# Fitting a minibinder to a greasy patch among positive charges

The site on this Acetobacteraceae kinase-domain protein mixes aromatic and aliphatic side chains with arginines and a lysine. A 67-residue binder must cover the nonpolar surface while accommodating those charges. All structures and binding changes here are computed rather than measured.

Target: MMRIMTASVFKRFPKRCDFESALTAKGYTHNPAGGSGGSIFMHANRDLVWKIADDPATAEFADLLASGWTDPAAPRVFLASPKGMPYSVLAMEKLNPLTFGCNWYTWYMQDYVAMKGSPHTDPYGASAVLNFLRGEAHKRHVNLDVQPQNVMIRRGSPSQIVLFDPFY

Starting binder: MTLKEKAEKIVKKRAKKPNPKDPDDPISEFELMYILAQIFKEAGIEPTEEIVNYGLEYLKKNPKKLN

Co-folded model of the target and the binder:
């Protein structure tokens, strides 16, 4: 189940810092290990993660998710801000870090990227979703960059990669 | 039994946590909806938007009964 935030939320929280302060007041903390282009907020007692960002690439990814795109490698997003807001908000599943980041990076760079989206092998089952995201990134005038820090593992499904922040 | 009555019965039985301070606050409202979705999933019921909204309406009407 995914919901689209109404614009009225941005009347209550007109600045990014207002929304972030509201999350902190509810016991969420900024997770420095999240390392991507936005702020990641986590709660010790909840399986819910918030991403707050004001860059165009996050807005385009939120829009793609809000358009109804589904894939096993897509993050499960429960709440997404619409396009045209002063900042982006995503509430999504809590994910585990990738434990095979070097193997992923080697395949991604030395096979997927080097072979222009037609790699010799597909050990992660990722080529089709990456090709789709390349097309979307092109249409949306953003870049596809799926470094190990942007690839996670779904909790409870340890073989399922999740591309939670693929645009920059 | 209507879907609404089914939702209310499940929430009444399973929702044991205090209500949030401000249920009309957008973050609190979403968190409550997320909790409701987990309750229905644990009860073996697909947490559709419709059933979750019925649960939310029930909790908003019954703030003191869910300790």
């Amino acid at each position: 189940m995914m919901r689209i935030m109404t614009a009225s939320v941005f009347k209550r929280f007109p600045k990014r810092c207002d929304f972030e302060s509201a999350l902190t007041a509810k016991g969420y903390t900024h997770n420095p290990a999240g390392g991507s282009g936005g702020s990641i907020f986590m709660h010790a007692n909840r399986d819910l993660v918030w991403k707050i960002a004001d860059d165009p690439a996050t807005a385009e990814f939120a829009d793609l998710l809000a358009s109804g795109w589904t894939d096993p490698a897509a993050p499960r997003v429960f709440l997404a801000s619409p396009k045209g807001m002063p900042y982006s908000v995503l509430a999504m599943e809590k994910l585990n870090p990738l434990t095979f980041g070097c193997n992923w990076y080697t395949w991604y760079m030395q096979d997927y990227v080097a072979m222009k989206g037609s790699p010799h092998t597909d050990p992660y089952g990722a080529s089709a979703v990456l090709n789709f995201l390349r097309g979307e990134a092109h249409k949306r005038h953003v870049n596809l960059d799926v470094q190990p820090q942007n690839v996670m593992i779904r909790r409870g499904s340890p073989s399922q990669i999740v591309l939670f922040d693929p645009f920059y | 039994m209507t879907l609404k009555e089914k939702a209310e019965k499940i929430v009444k039985k399973r929702a044991k946590k205090p209500n949030p301070k401000d249920p009309d606050d957008p973050i609190s409202e979403f968190e409550l909806m997320y909790i409701l979705a987990q309750i229905f999933k644990e009860a073996g019921i697909e947490p559709t938007e419709e059933i979750v909204n019925y649960g939310l309406e029930y909790l908003k009407k019954n703030p003191k009964k869910l300790n």

Each mutant is made from the template, the best design so far, and compared with it.

## Asp25→Tyr and Val52→Lys

The binder's loop residue Asp25 forms salt bridges with target Arg12 and Lys26, while Val52, in helix 3, touches target Met1. Together, the replacements are predicted to make a far poorer binder. No reliable pose emerges. Losing the salt bridges may matter, as may putting charge beside a methionine.

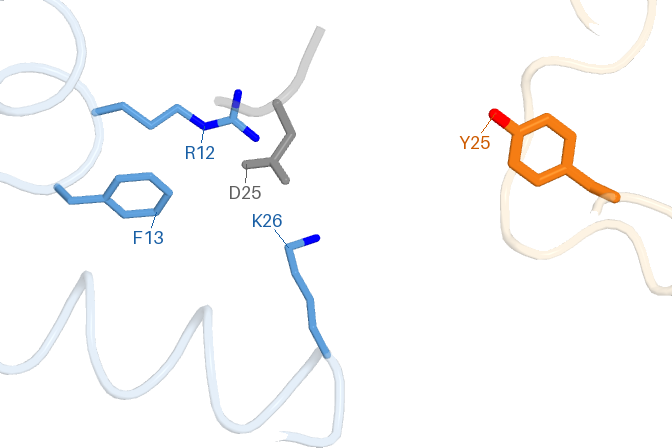
Asp25→Tyr overlaid on the template pose near target Arg12, Phe13 and Lys26, with the old side chain gray, the new orange and target residues blue. Dashes in these pictures mark polar contacts in a single prediction; the text counts only contacts that most of the models share.

## Lys41→Arg and Glu49→Leu

Lys41, in helix 2, lies near the like-charged target Arg76; Glu49, in helix 3, pairs with target Arg3. The modelled mutant is about as able to bind, so the template stays. Arg41 finds no steady partner, and Leu49 rests on target Met1. Contacts gained and lost elsewhere may cancel.

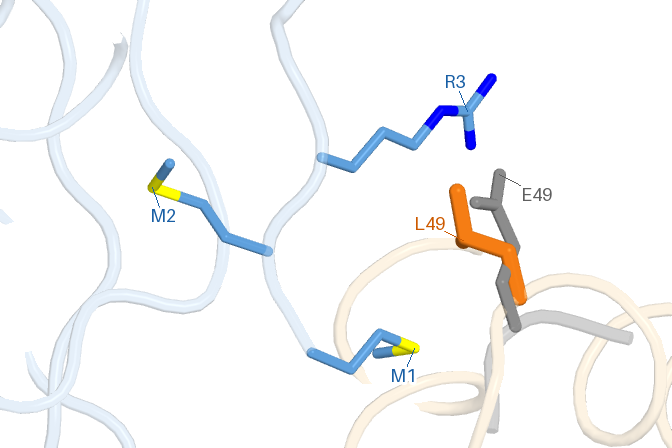
Glu49→Leu with target Met1, Met2 and Arg3.

## Phe30→Pro and Glu31→Ser

In helix 2, Phe30 covers target Leu48, Trp50, Phe78, Leu79 and Ala91. Glu31 lies against target Tyr28, hydrogen-bonds to it and pairs with target Arg46. In silico, affinity declines. The pose is uncertain; proline could distort the helix, and serine cannot form the salt bridge.

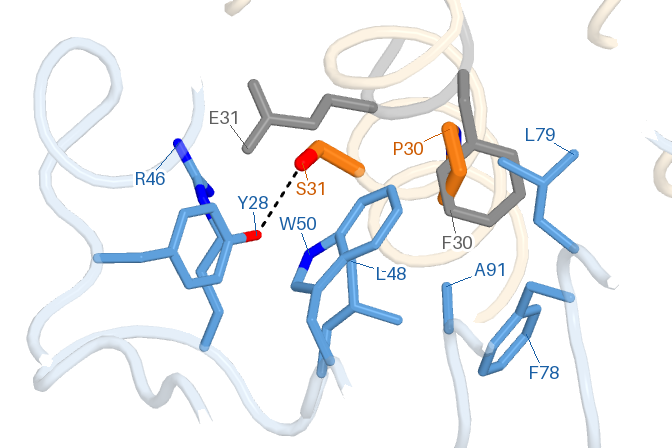
Phe30→Pro and Glu31→Ser with target Tyr28, Arg46, Trp50 and Phe78.

## Glu31→Arg

This replacement reverses the charge facing target Tyr28 and Arg46. Predicted affinity is severely compromised. The binder has no convincing placement, probably because attraction to target Arg46 becomes repulsion.

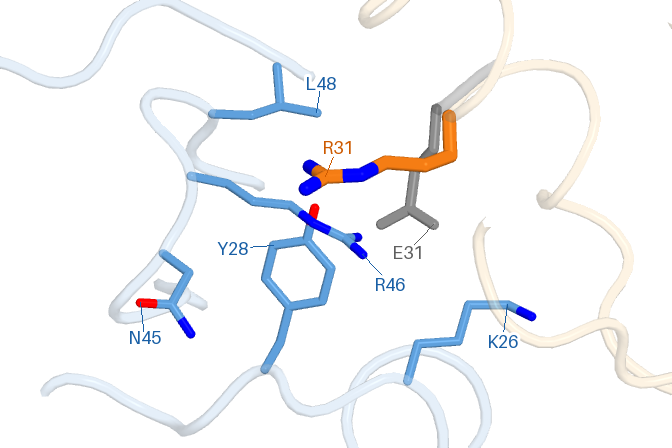
Glu31→Arg overlaid on the template pose near target Tyr28 and Arg46.

## Ile27→Val and Glu31→Ala

Ile27, in helix 2, nestles among target Phe13, Phe19, Ala22, Leu23, Lys26 and Trp50, while Glu31 holds target Tyr28 and Arg46. The computed grip is much looser. No pose is dependable. Valine may underfill the pocket and alanine removes the polar links, but their shares cannot be separated.

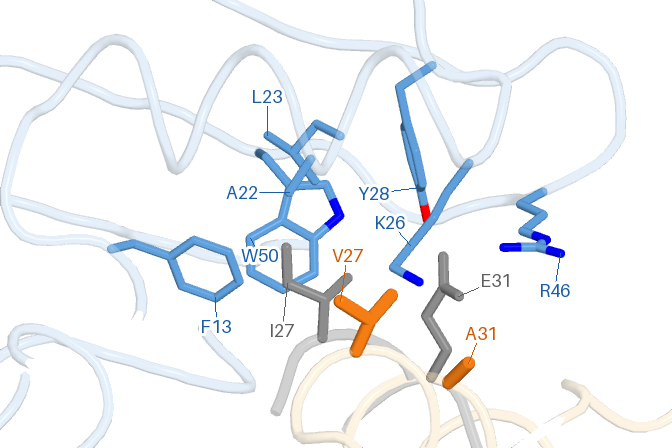
Ile27→Val and Glu31→Ala overlaid on the template pose near target Leu23, Tyr28, Arg46 and Trp50.

## Pro26→Arg

Pro26, early in helix 2, sits against target Val9, Arg12 and Phe13. The mutant performs far worse in the prediction. Its position is unresolved. Arginine plausibly clashes in charge with target Arg12 and lacks the rigidity that proline lends the start of a helix.

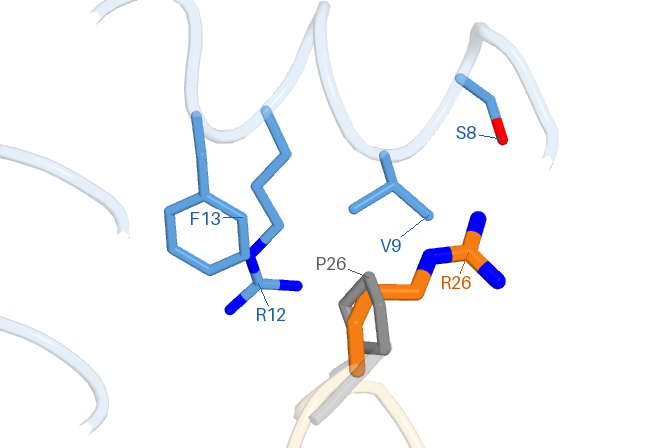
Pro26→Arg with target Val9, Arg12 and Phe13.

## Phe30→Tyr and Pro47→Glu

Phe30 occupies the nonpolar patch around target Trp50, whereas the binder's loop residue Pro47 only grazes target Met1. The pair is predicted to give a much poorer binder. No clear docking results. Burying a hydroxyl could be costly, though the loop replacement may contribute too.

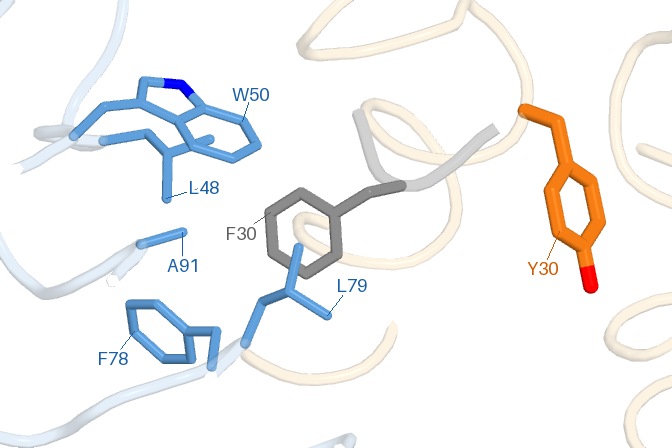
Phe30→Tyr overlaid on the template pose near target Leu48, Trp50, Phe78 and Leu79.

## Asp25→Pro and Glu31→Asp

Asp25 pairs with target Arg12 and Lys26, and Glu31 engages target Tyr28 and Arg46. The mutant is expected to be far less able to bind. It settles into no trustworthy pose. Proline removes one charge, while aspartate keeps the other but may not reach its partners.

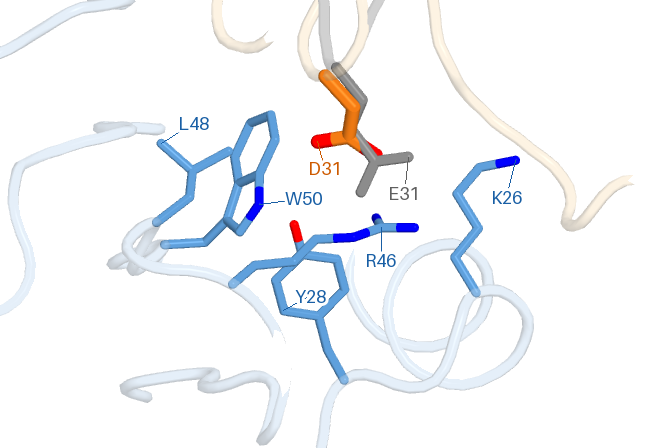
Glu31→Asp overlaid on the template pose near target Tyr28 and Arg46.

## Phe30→Ile

The Phe30 ring spans target Leu48, Trp50, Phe78, Leu79 and Ala91. In silico, affinity improves, and this mutant becomes the template. Ile30 keeps target Trp50, Phe78 and Leu79, gives up the others and adds target Met5. The binder's Asp24 gains a backbone hydrogen bond to target Arg12 and its Tyr34 reaches target Asp47, although Glu49 loses its salt bridge. A smaller side chain may let the helix seat better.

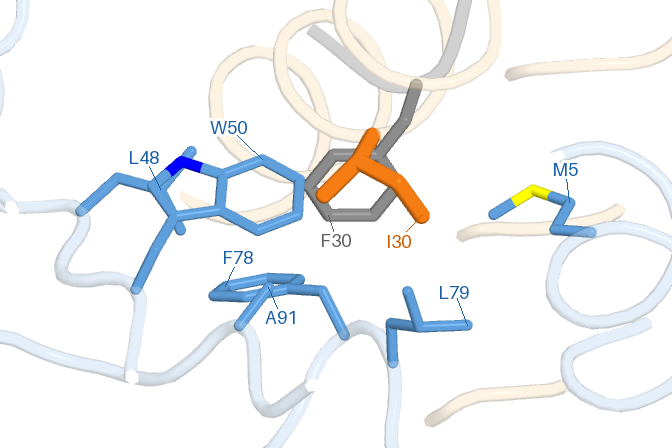
Phe30→Ile with target Met5, Trp50, Phe78 and Leu79.

## Ile30→Met and Tyr34→Asn

Ile30 touches target Met5, Trp50, Phe78 and Leu79; one helical turn along, Tyr34 touches target Asp47, Leu48 and Phe78. Predicted affinity is compromised. Met30 loses target Met5, Asn34 retains only target Leu48, and the binder's Asp24 hydrogen bond disappears. Asparagine may be too short, or methionine a poorer fit.

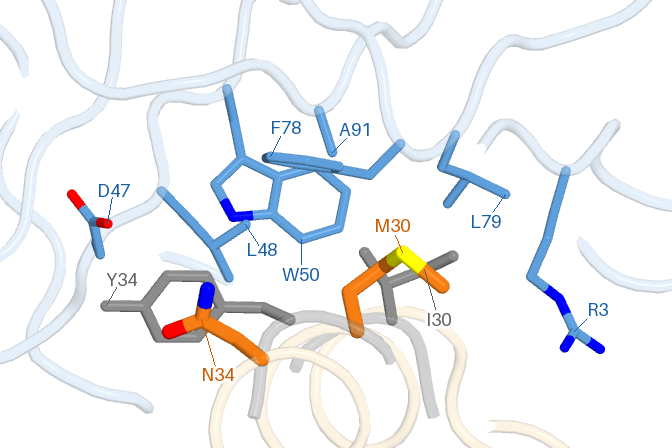
Ile30→Met and Tyr34→Asn with target Asp47, Leu48, Trp50 and Phe78.

## Ile27→Phe and Ser28→Thr

Ile27 fills the pocket by target Leu23 and Trp50, and neighbouring Ser28 hydrogen-bonds to target Lys26. The modelled grip is far looser. No binding mode stands out. The ring may overfill the pocket, and threonine's extra methyl could also interfere.

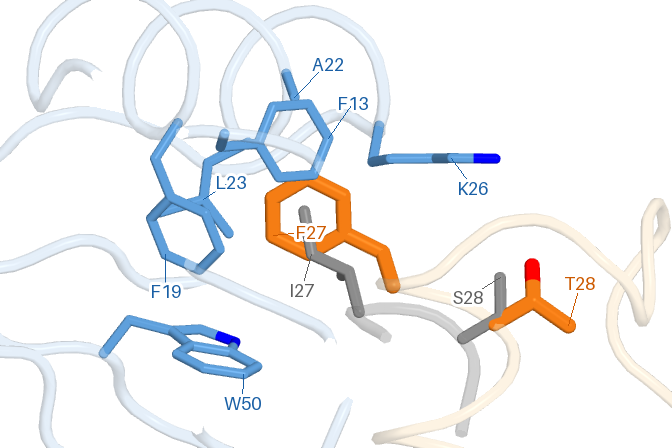
Ile27→Phe and Ser28→Thr with target Phe19, Leu23, Lys26 and Trp50.

## Asp25→Trp and Glu31→Ile

In this template, Asp25 pairs with target Lys26, and Glu31 still holds target Tyr28 and Arg46. The mutant performs much worse in the calculation. The complex is ill-defined, plausibly because two uncharged side chains now face positive partners.

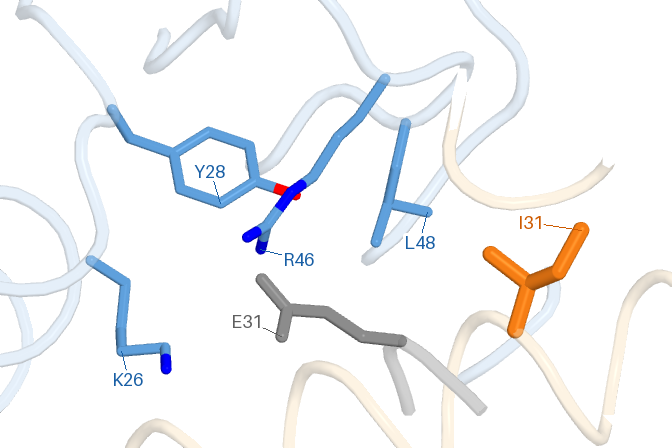
Glu31→Ile with target Lys26, Tyr28 and Arg46.

## Ile30→Ala and Tyr34→Gln

Ile30 lies on target Met5, Trp50, Phe78 and Leu79, and Tyr34 on target Asp47, Leu48 and Phe78. The pair is predicted to make a better binder, and both replacements enter the template. Ala30 touches only target Trp50 and Leu79, while Gln34 keeps all the tyrosine's partners, as asparagine did not. The binder's Glu29 gains a salt bridge to target Arg3, though its Lys60 also approaches that positive charge. Reduced bulk may ease the fit, but neither replacement can be credited alone.

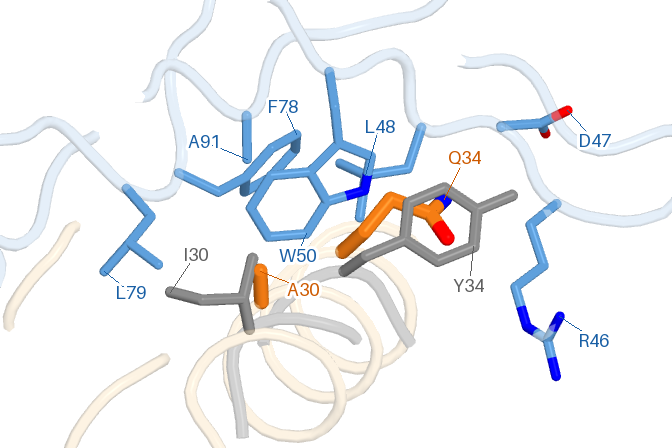
Ile30→Ala and Tyr34→Gln with target Asp47, Leu48, Trp50, Phe78 and Leu79.

## Asp24→Gly and Met33→Lys

The binder's loop residue Asp24 brushes target Arg12, and Met33, in helix 2, rests on target Arg3 and Phe78. The mutant is expected to be much less able to bind. Its placement is doubtful. Lysine may be repelled by target Arg3, and glycine may slacken the loop.

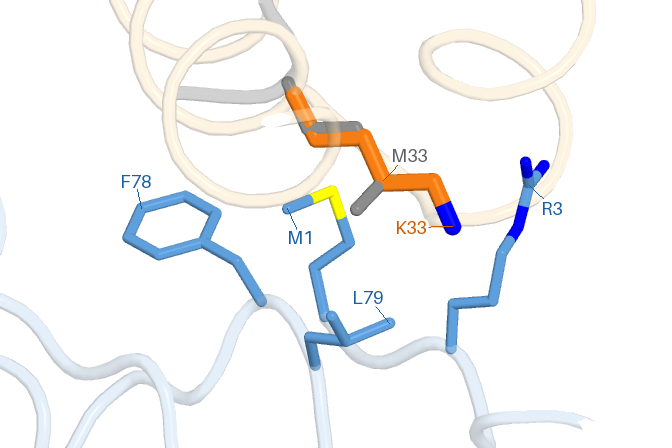
Met33→Lys overlaid on the template pose near target Arg3 and Phe78.

## Glu29→Leu and Lys41→Leu

In helix 2, Glu29 lies along target Arg3 and forms a salt bridge with it, while Lys41 remains near target Arg76. In silico, affinity improves, and both leucines are carried forward. Leu29 lies against target Arg3 and Leu41 against target Arg76, and the binder's Lys60 no longer crowds target Arg3. Relieving repulsion and adding nonpolar contact may together outweigh the lost salt bridge.

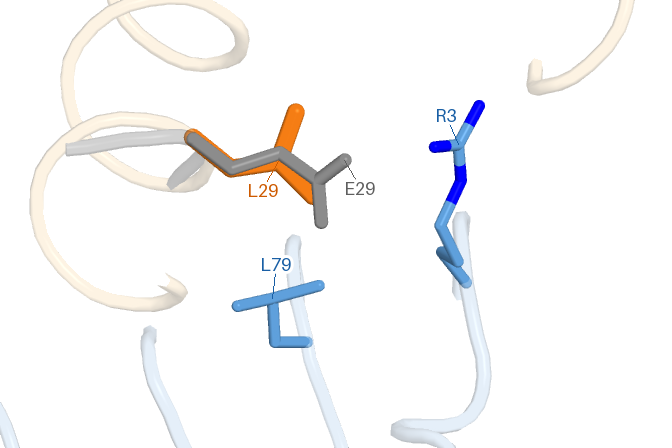
Glu29→Leu with target Arg3 and Leu79.

## Ile27→Phe and Gln34→Arg

Ile27 contacts target Phe19, Ala22, Leu23, Lys26 and Trp50; Gln34 contacts target Asp47, Leu48 and Phe78. Predicted affinity is badly compromised. No credible pose remains. Crowding at binder position 27 would fit both mutants with phenylalanine there, but arginine may share the blame.

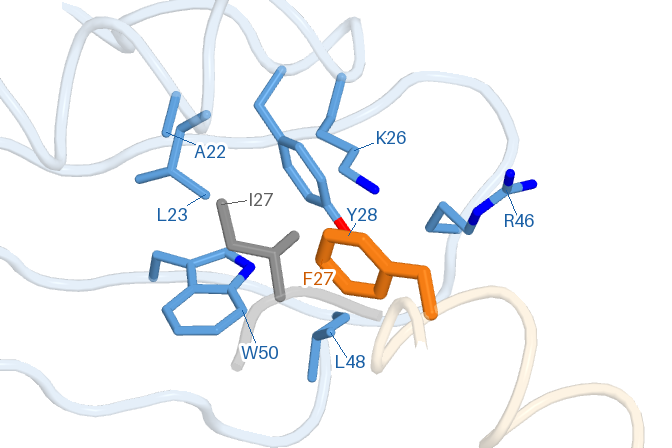
Ile27→Phe overlaid on the template pose near target Ala22, Leu23, Lys26 and Trp50.

## The resulting design

The best design carries Glu29→Leu, Phe30→Ala, Tyr34→Gln and Lys41→Leu. Its interface is modelled with confidence, and it is predicted to bind far better than the starting binder.

Final binder: MTLKEKAEKIVKKRAKKPNPKDPDDPISLAELMQILAQIFLEAGIEPTEEIVNYGLEYLKKNPKKLN

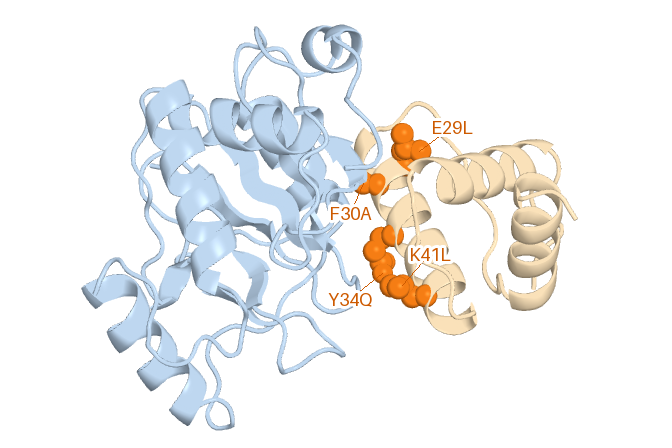
The whole final complex, with the target pale blue, the binder pale orange and side chains that differ from the start as orange spheres.

## What this target wants

The predictions favor an interface carried by binder helix 2 and the loop before it. Pro26 and Ile27 supply compact nonpolar shapes against the target's helices and Trp50. Binder Glu31 offers a long acidic side chain to target Tyr28 and Arg46, while binder Asp25 and Ser28 engage target Lys26. Every mutant altering one of these positions is predicted to bind worse, though only Pro26 and Glu31 were replaced alone.

At binder position 30, the predictions favor something nonpolar and smaller than phenylalanine: isoleucine, or better still alanine together with Gln34, which is long enough to span target Asp47, Leu48 and Phe78. Leucines at binder positions 29 and 41, tested as a pair, suit target Arg3 and Arg76.

The predictions argue against positive charge at binder positions 26 and 31. Less certainly, since these replacements came in pairs, they also disfavor lysine at binder position 33, an aromatic ring or a shorter side chain at 27, and loss of the acid at 25.